The surface this binder covers on its target, an Immunity protein 30 domain-containing protein from Flavobacteriaceae, is a patch of helices and loops rich in aspartate and glutamate, with aromatic rings set among them. A 94-residue minibinder meets it with five strands and the loops that join them.

Target sequence: MEIKGAIVKIKKFKVTEETEDYEISDFFDEISEQLTPIDSLVTLQKKELIDILFEFLKSQDAEMDENFSFIHFVESINKPDYEIYYPKLIKFNTENATITSILLLNRFINSLEGVALKKCVALLKNISDNNKYSKYLREFTLEFYEHQTNN

Starting binder: SAVRVKQDPNAPPDFKRLVQSIADELERLADEGIVERAVIYAYDGIIVVSIKFRSPDSEKMRERAFDMAKRKAPDYKVTAEIKASGSIKVRMYG

Folding the sequences together gives this model.
Amino acid sequence: MEIKGAIVKIKKFKVTEETEDYEISDFFDEISEQLTPIDSLVTLQKKELIDILFEFLKSQDAEMDENFSFIHFVESINKPDYEIYYPKLIKFNTENATITSILLLNRFINSLEGVALKKCVALLKNISDNNKYSKYLREFTLEFYEHQTNN
Amino acid sequence: SAVRVKQDPNAPPDFKRLVQSIADELERLADEGIVERAVIYAYDGIIVVSIKFRSPDSEKMRERAFDMAKRKAPDYKVTAEIKASGSIKVRMYG
């Protein structure tokens, strides 16, 4: 499957309240299996795909929580070059944090050191303290923050 | 198989054993005609189980799913919710 075909499929895929978690997982697993190897994609193609995946997350996540098939697909695009992913992940979690985006952030923290690490850990704390988010999301995030800082 | 497992192959053995124990019980419940289908996602020390029960009593099924998870992993934080589809979603955090 060429990247252009994958983008069209992702843009057409709709998550509703009746969509089962396994249907979402099967969709992204199929994309992952059929897509041309990520190593063959150029930077512009990776950027376009990342933008569409964050738009998908923004538009669908009110009815999609954690989905590891989606998470793994997003992460597969960003190896080993994080320069495109990092600022988009930070912006999304700053503006529209969700259970899925917090999982992406917490997993990304495990690959960081130095200033980037401190910034992303501080972002977890800021989300956990932000009353615009539900108590569940704030407590979920706080557990990750505590794990990353002390246990 | 009525039960699908998607998990980190490099997870610690204790975590893998817990995931397998959950899968085995759900498979037994499927053989007994209690569970129609289940999917387990297990990564980062987090286990998410989506269960479609044959019974229409969603609250009783939510309680049953919560109790199974808590029995298998008493030290985990467990939530269980009824999805709009009627499926039960169990989240387990160590």

Every structure and binding outcome here is a computer prediction, with nothing measured. Each step makes one or two swaps in the baseline, the best design so far, and is judged against it. Swaps are always in the binder.

Step 1. What do A84H, in a loop, and S87Y, on strand 5, do to the starting design?

Result: The pair is predicted to be harmless, with no real gain, so the baseline stays. H84 keeps alanine's contact with target E17 and adds a hydrogen bond to E18. Y87 rests against target E20 and hydrogen bonds to D21, where serine bonded to E20. The extra reach seems to bring no net benefit.

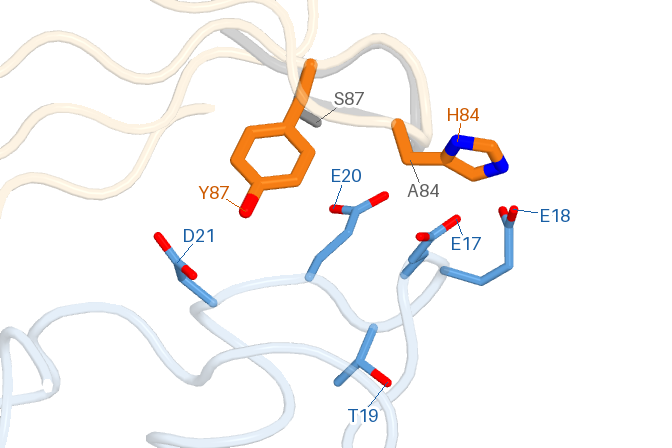
A84H and S87Y beside target residues E17 to D21, with old side chains in gray, new ones in orange and the target's in blue. Here and below, any dashes link polar atoms that lie close in one sampled model; the description keeps to bonds found in a majority of the models.

Step 2. How do the charge-preserving swaps K6R, on strand 1, and D44E, in a loop, fare?

Result: They are predicted to be harmful and are dropped. R6 keeps the salt bridge to target D29 but trades the one to D26 for a hydrogen bond to S69. E44 pairs with target R107 just as aspartate did. Binder K89 also loses its bridge to target E66, so weaker charge pairing may be the cost.

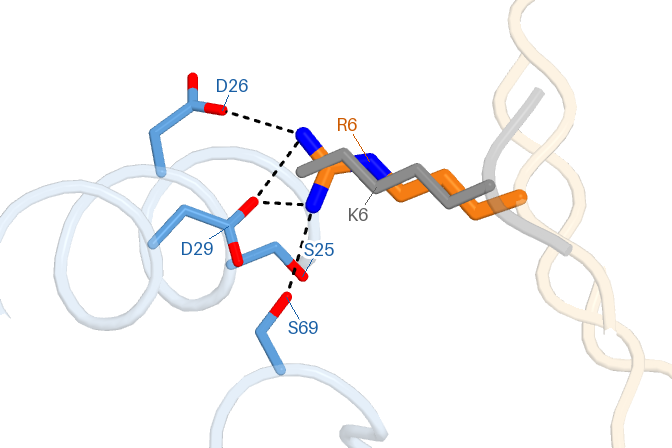
K6R with target S25, D26, D29 and S69.

Step 3. What about A84L alone, a larger hydrophobic side chain in the loop?

Result: This swap comes out as harmless in the prediction, and the baseline is unchanged. Leucine lies against target E17 as alanine did. A charged loop probably offers little for the added carbons to bury against.

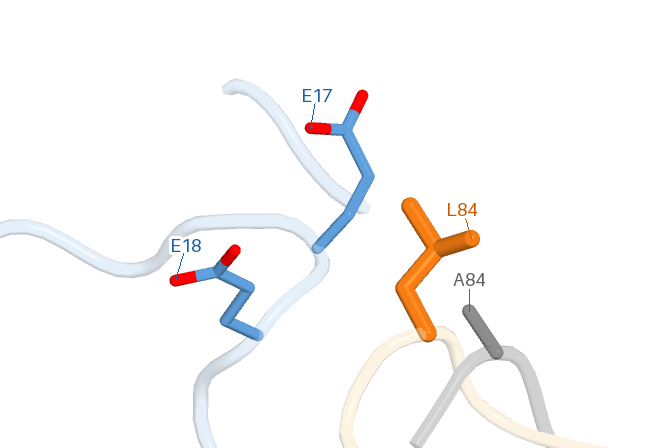
A84L near target E17 and E18.

Step 4. What happens with V39F on strand 2 and Y93R on strand 5?

Result: Together they are predicted to be very helpful, and both enter the baseline. Valine touched only target Y22, while F39 spreads across D21, Y22 and S25. Y93 merely grazed target F140, whereas R93 lies along Y136 and F140, hydrogen bonds to Y136 and forms a salt bridge with E143. Arginine plausibly suits this spot because its long stem can cover rings while its tip reaches an acid. Binder Y41 also gains contacts with target N67 and F68.

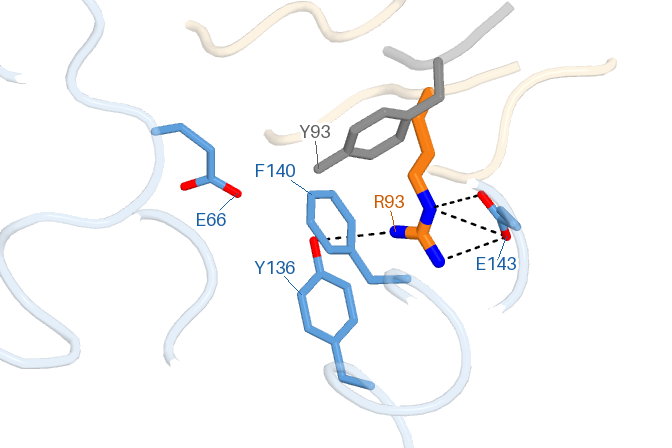
Y93R among target E66, Y136, F140 and E143.

Step 5. How does the design respond to Y43W on strand 2 with K77N on strand 4?

Result: The combination is predicted to be very harmful, and neither swap is kept. W43 sits against target F68 and H72, as tyrosine did. The short, neutral N77 hardly reaches target E143, lysine's salt bridge partner. The lost charge pair, the bulkier ring or both could be responsible.

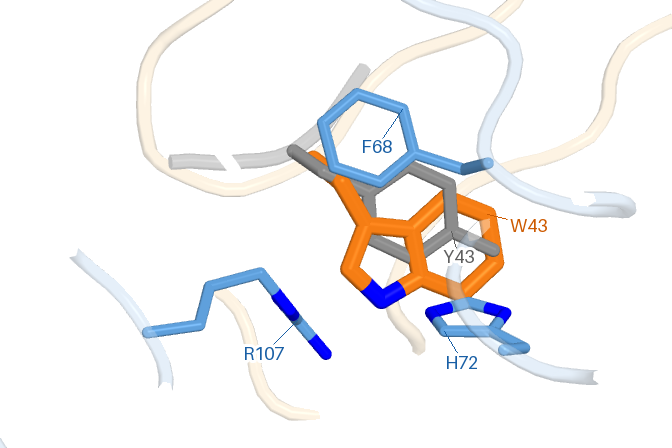
Y43W with target F68, H72 and R107.

Step 6. What comes of R37Y on strand 2 and K89R on strand 5?

Result: The prediction is that they are helpful, and both are carried forward. Y37 stays against target Y22, though without arginine's hydrogen bond. R89 keeps lysine's salt bridges to target D21 and E66 and its bond to the D65 backbone, and now also presses against D21. Closer packing at either position could explain the gain.

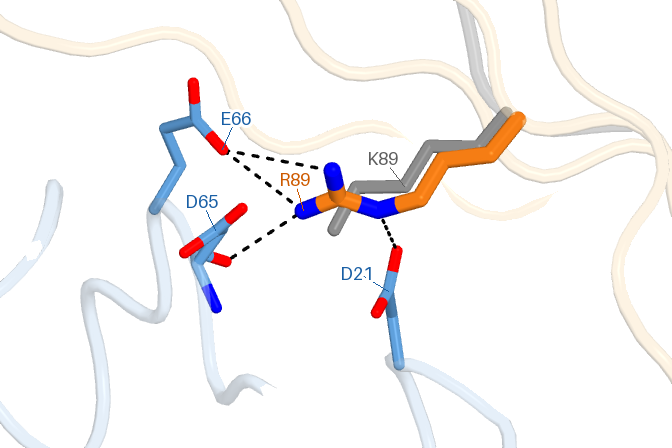
K89R beside target D21, D65 and E66.

Step 7. What if R4Y, on strand 1, is combined with F39W?

Result: These swaps are predicted to be very harmful, so the baseline holds. R4 formed a salt bridge with target D26, while Y4 finds no lasting partner. W39 touches only target Y22, giving up phenylalanine's contacts with D21 and S25. The larger ring apparently fits less well, though the missing charge may matter as much.

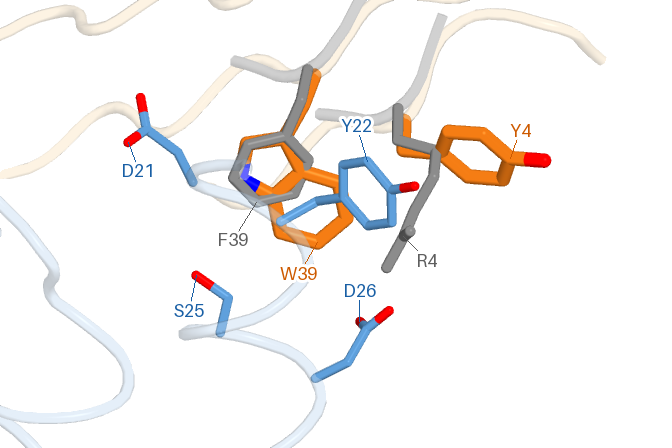
F39W and R4Y with target D21, Y22, S25 and D26.

Step 8. Where do Y43Q and the loop swap S85N lead?

Result: A very harmful effect is predicted, and both are set aside. Q43 still meets target F68 but loses H72, and neighboring binder D44 no longer nestles against target R107. N85 reproduces serine's contacts with target E18 and E20. That points toward the missing ring at 43, although the pair cannot prove it.

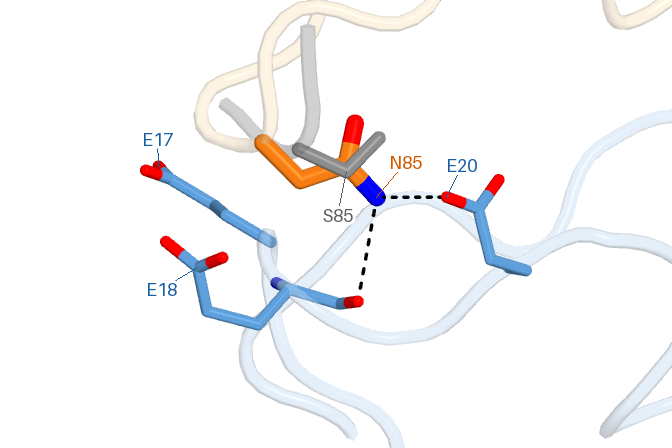
S85N near target E17, E18 and E20.

Step 9. What does R93L do on its own?

Result: Leucine is predicted to be harmful here, so arginine stays. L93 makes no stable contact with the target, abandoning the rings of Y136 and F140 and the charge of E143. This single swap suggests that the site needs arginine's reach and polar tip, which a short hydrophobic side chain cannot supply.

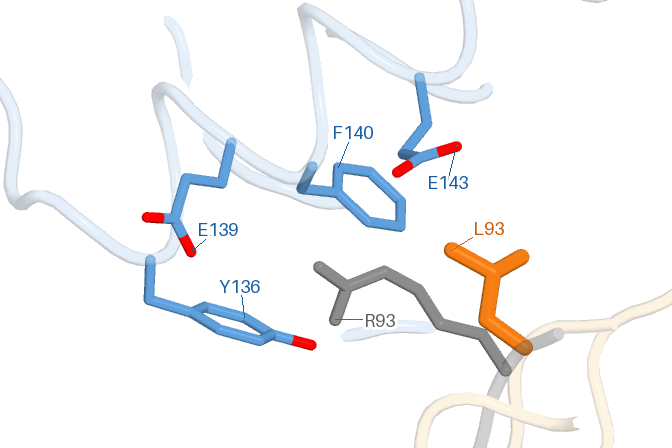
R93L with target Y136, E139, F140 and E143.

Step 10. How about K6L together with R91M, on strand 5?

Result: The pair is predicted to be very harmful and is discarded. K6 loses its salt bridge to target D29, and R91 its bridges to D65 and E66. The binder shifts position, with L6 against target F68 and M91 against F140 and E143. Those charges probably helped hold the strands in register on the acidic surface.

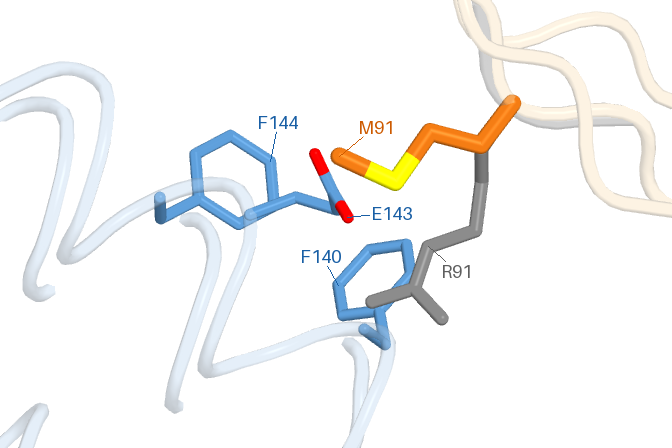
R91M near target F140, E143 and F144, with the old binder laid onto the new pose.

Step 11. What follows from a pair of tyrosines, A84Y and R89Y?

Result: In the prediction they are very harmful, and the baseline stands. Y84 touches target E17, like the alanine it replaces. Y89 lies against target D21 and D65 and hydrogen bonds to E66, but cannot form arginine's salt bridges. Since position 84 tolerated other swaps, the lost charge at 89 is the likelier cause.

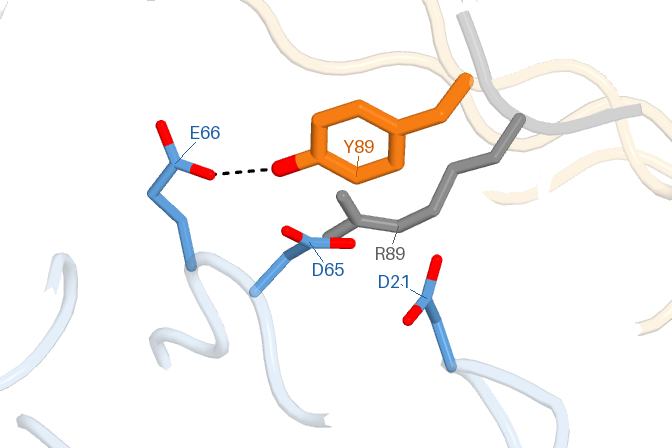
R89Y among target D21, D65 and E66.

Step 12. What does the larger ring of Y37W do?

Result: Tryptophan is predicted to be helpful and joins the baseline. Tyrosine rested on target Y22 alone, while W37 covers both Y22 and E20. The broader ring likely buries more surface, enough to outweigh a lost hydrogen bond between binder S50 and target D21.

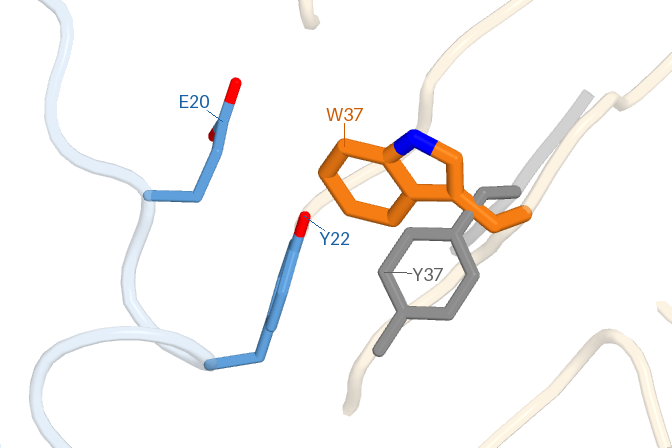
Y37W beside target E20 and Y22.

Step 13. How does R93H compare with the baseline?

Result: It is predicted to be harmful and is not adopted. H93 hydrogen bonds to target E143 and touches F144, but the salt bridge and the contacts with Y136 and F140 are gone. Shorter and mostly uncharged, histidine seems unable to span this site as arginine does.

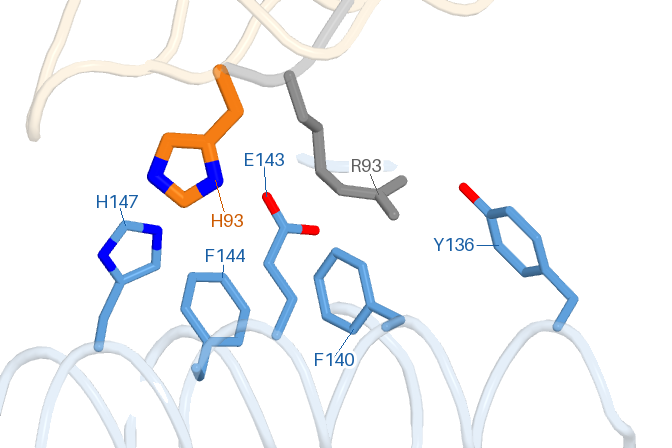
R93H with target Y136, F140, E143 and F144.

Step 14. What is the effect of Y41F, on strand 2, with S87E?

Result: The predicted effect is very harmful, and neither swap stays. F41 still sits against target N67 and F68, but without a hydroxyl it loses the hydrogen bonds to N67 and S69. E87 trades serine's bond to target E20 for one to the D21 backbone, bringing its negative charge close to that aspartate. Lost bonds and repulsion are both plausible causes.

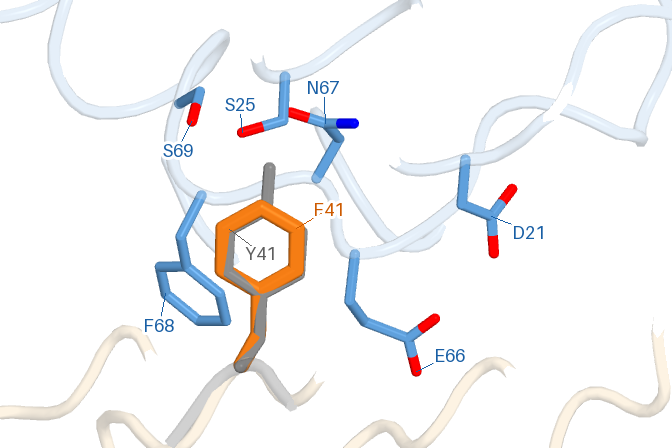
Y41F with nearby target residues, including N67, F68 and S69.

Step 15. What happens when strand 3 takes V48W?

Result: This swap alone is predicted to be very harmful, so valine remains. Valine touched only target E66, while tryptophan hydrogen bonds to it and also reaches F68 and L103. Those gains do not explain the outcome. Binder Y41, R89 and R93 each lose hydrogen bonding to the target, however, which hints that the bulk disturbs the surrounding interface.

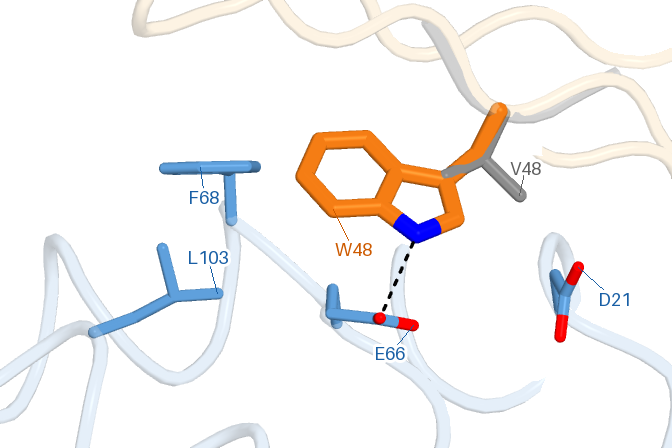
V48W among target D21, E66, F68 and L103.

Step 16. What about Y41Q along with R89K, a return to lysine?

Result: The two are predicted to be harmless, about level with the baseline, which stays. Q41 remains against target F68 and replaces tyrosine's hydrogen bonds with others to the backbone of E66 and F68. K89 forms salt bridges with target D21 and D65 in place of D21 and E66. Each position appears to do a similar job through different partners.

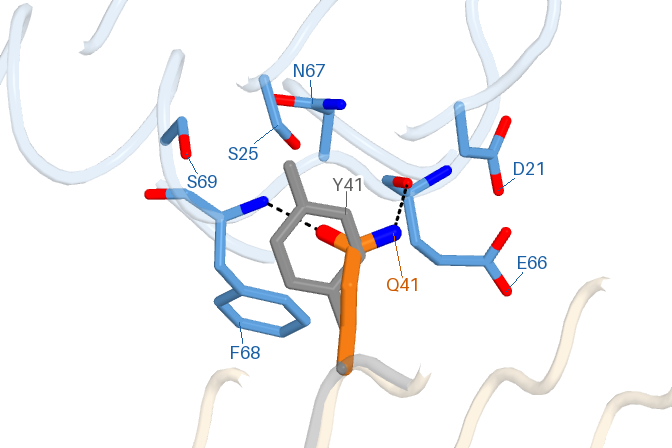
Y41Q with nearby target residues, including E66, N67, F68 and S69.

Step 17. How do F39Y and S87N fare?

Result: They are predicted to be very harmful and are left out. Y39 keeps the contacts with target D21, Y22 and S25 and adds a hydrogen bond to S25, while N87 bonds to target E20 as serine did. Binder R89 moves a salt bridge from target E66 to D65. These small changes do not readily account for so large a drop.

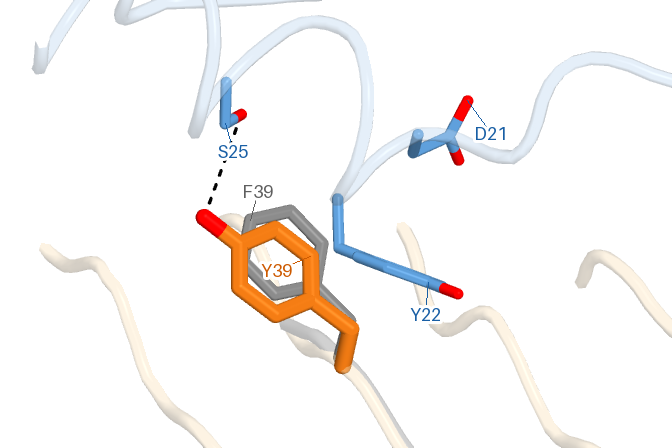
F39Y beside target D21, Y22 and S25.

The best design overall is the baseline set in step 12. It differs from the start by R37W, V39F, K89R and Y93R, and its predicted binding is far better, with a confidently modelled interface.

Final binder: SAVRVKQDPNAPPDFKRLVQSIADELERLADEGIVEWAFIYAYDGIIVVSIKFRSPDSEKMRERAFDMAKRKAPDYKVTAEIKASGSIRVRMRG

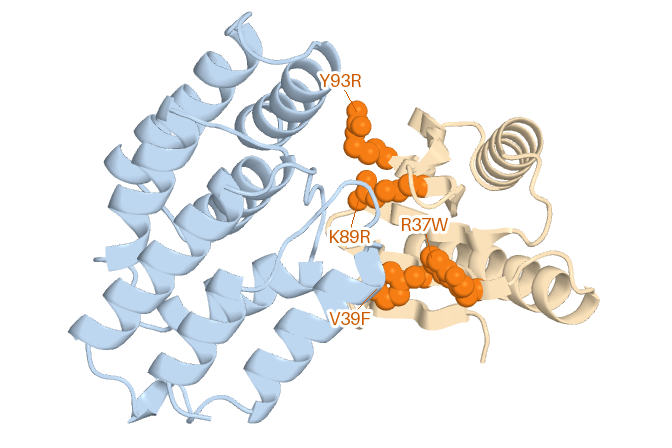
The final complex, with the target in pale blue, the binder in pale orange and the side chains that differ from the start as orange spheres.

Against this target, the predictions favor aromatic side chains on strand 2, supported by long, positively charged ones on the other strands. Binder R4 and K6 pair with target D26 and D29, binder R89 and R91 with the cluster of D21, D65 and E66, and binder K77 and R93 with E143. The case for arginine is clearest at 93, where single swaps test it, while lysine may also serve at 89. Binder D44 supplies the opposite charge for target R107.

Along strand 2, the favored set is tryptophan at 37 and phenylalanine at 39 around target Y22, a hydrogen-bonding side chain at 41 for the target stretch from E66 to S69, and tyrosine at 43 against target F68 and H72. Position 48 does better with valine than with tryptophan, the best design keeps serines at 85 and 87 beside target E20, and position 84 appears tolerant.

The predictions argue against bulk at 48 and against replacing the arginine at 93. Less certainly, because those swaps came in pairs, they also warn against removing the other positive charges, enlarging the ring at 39 or placing an acid next to target D21.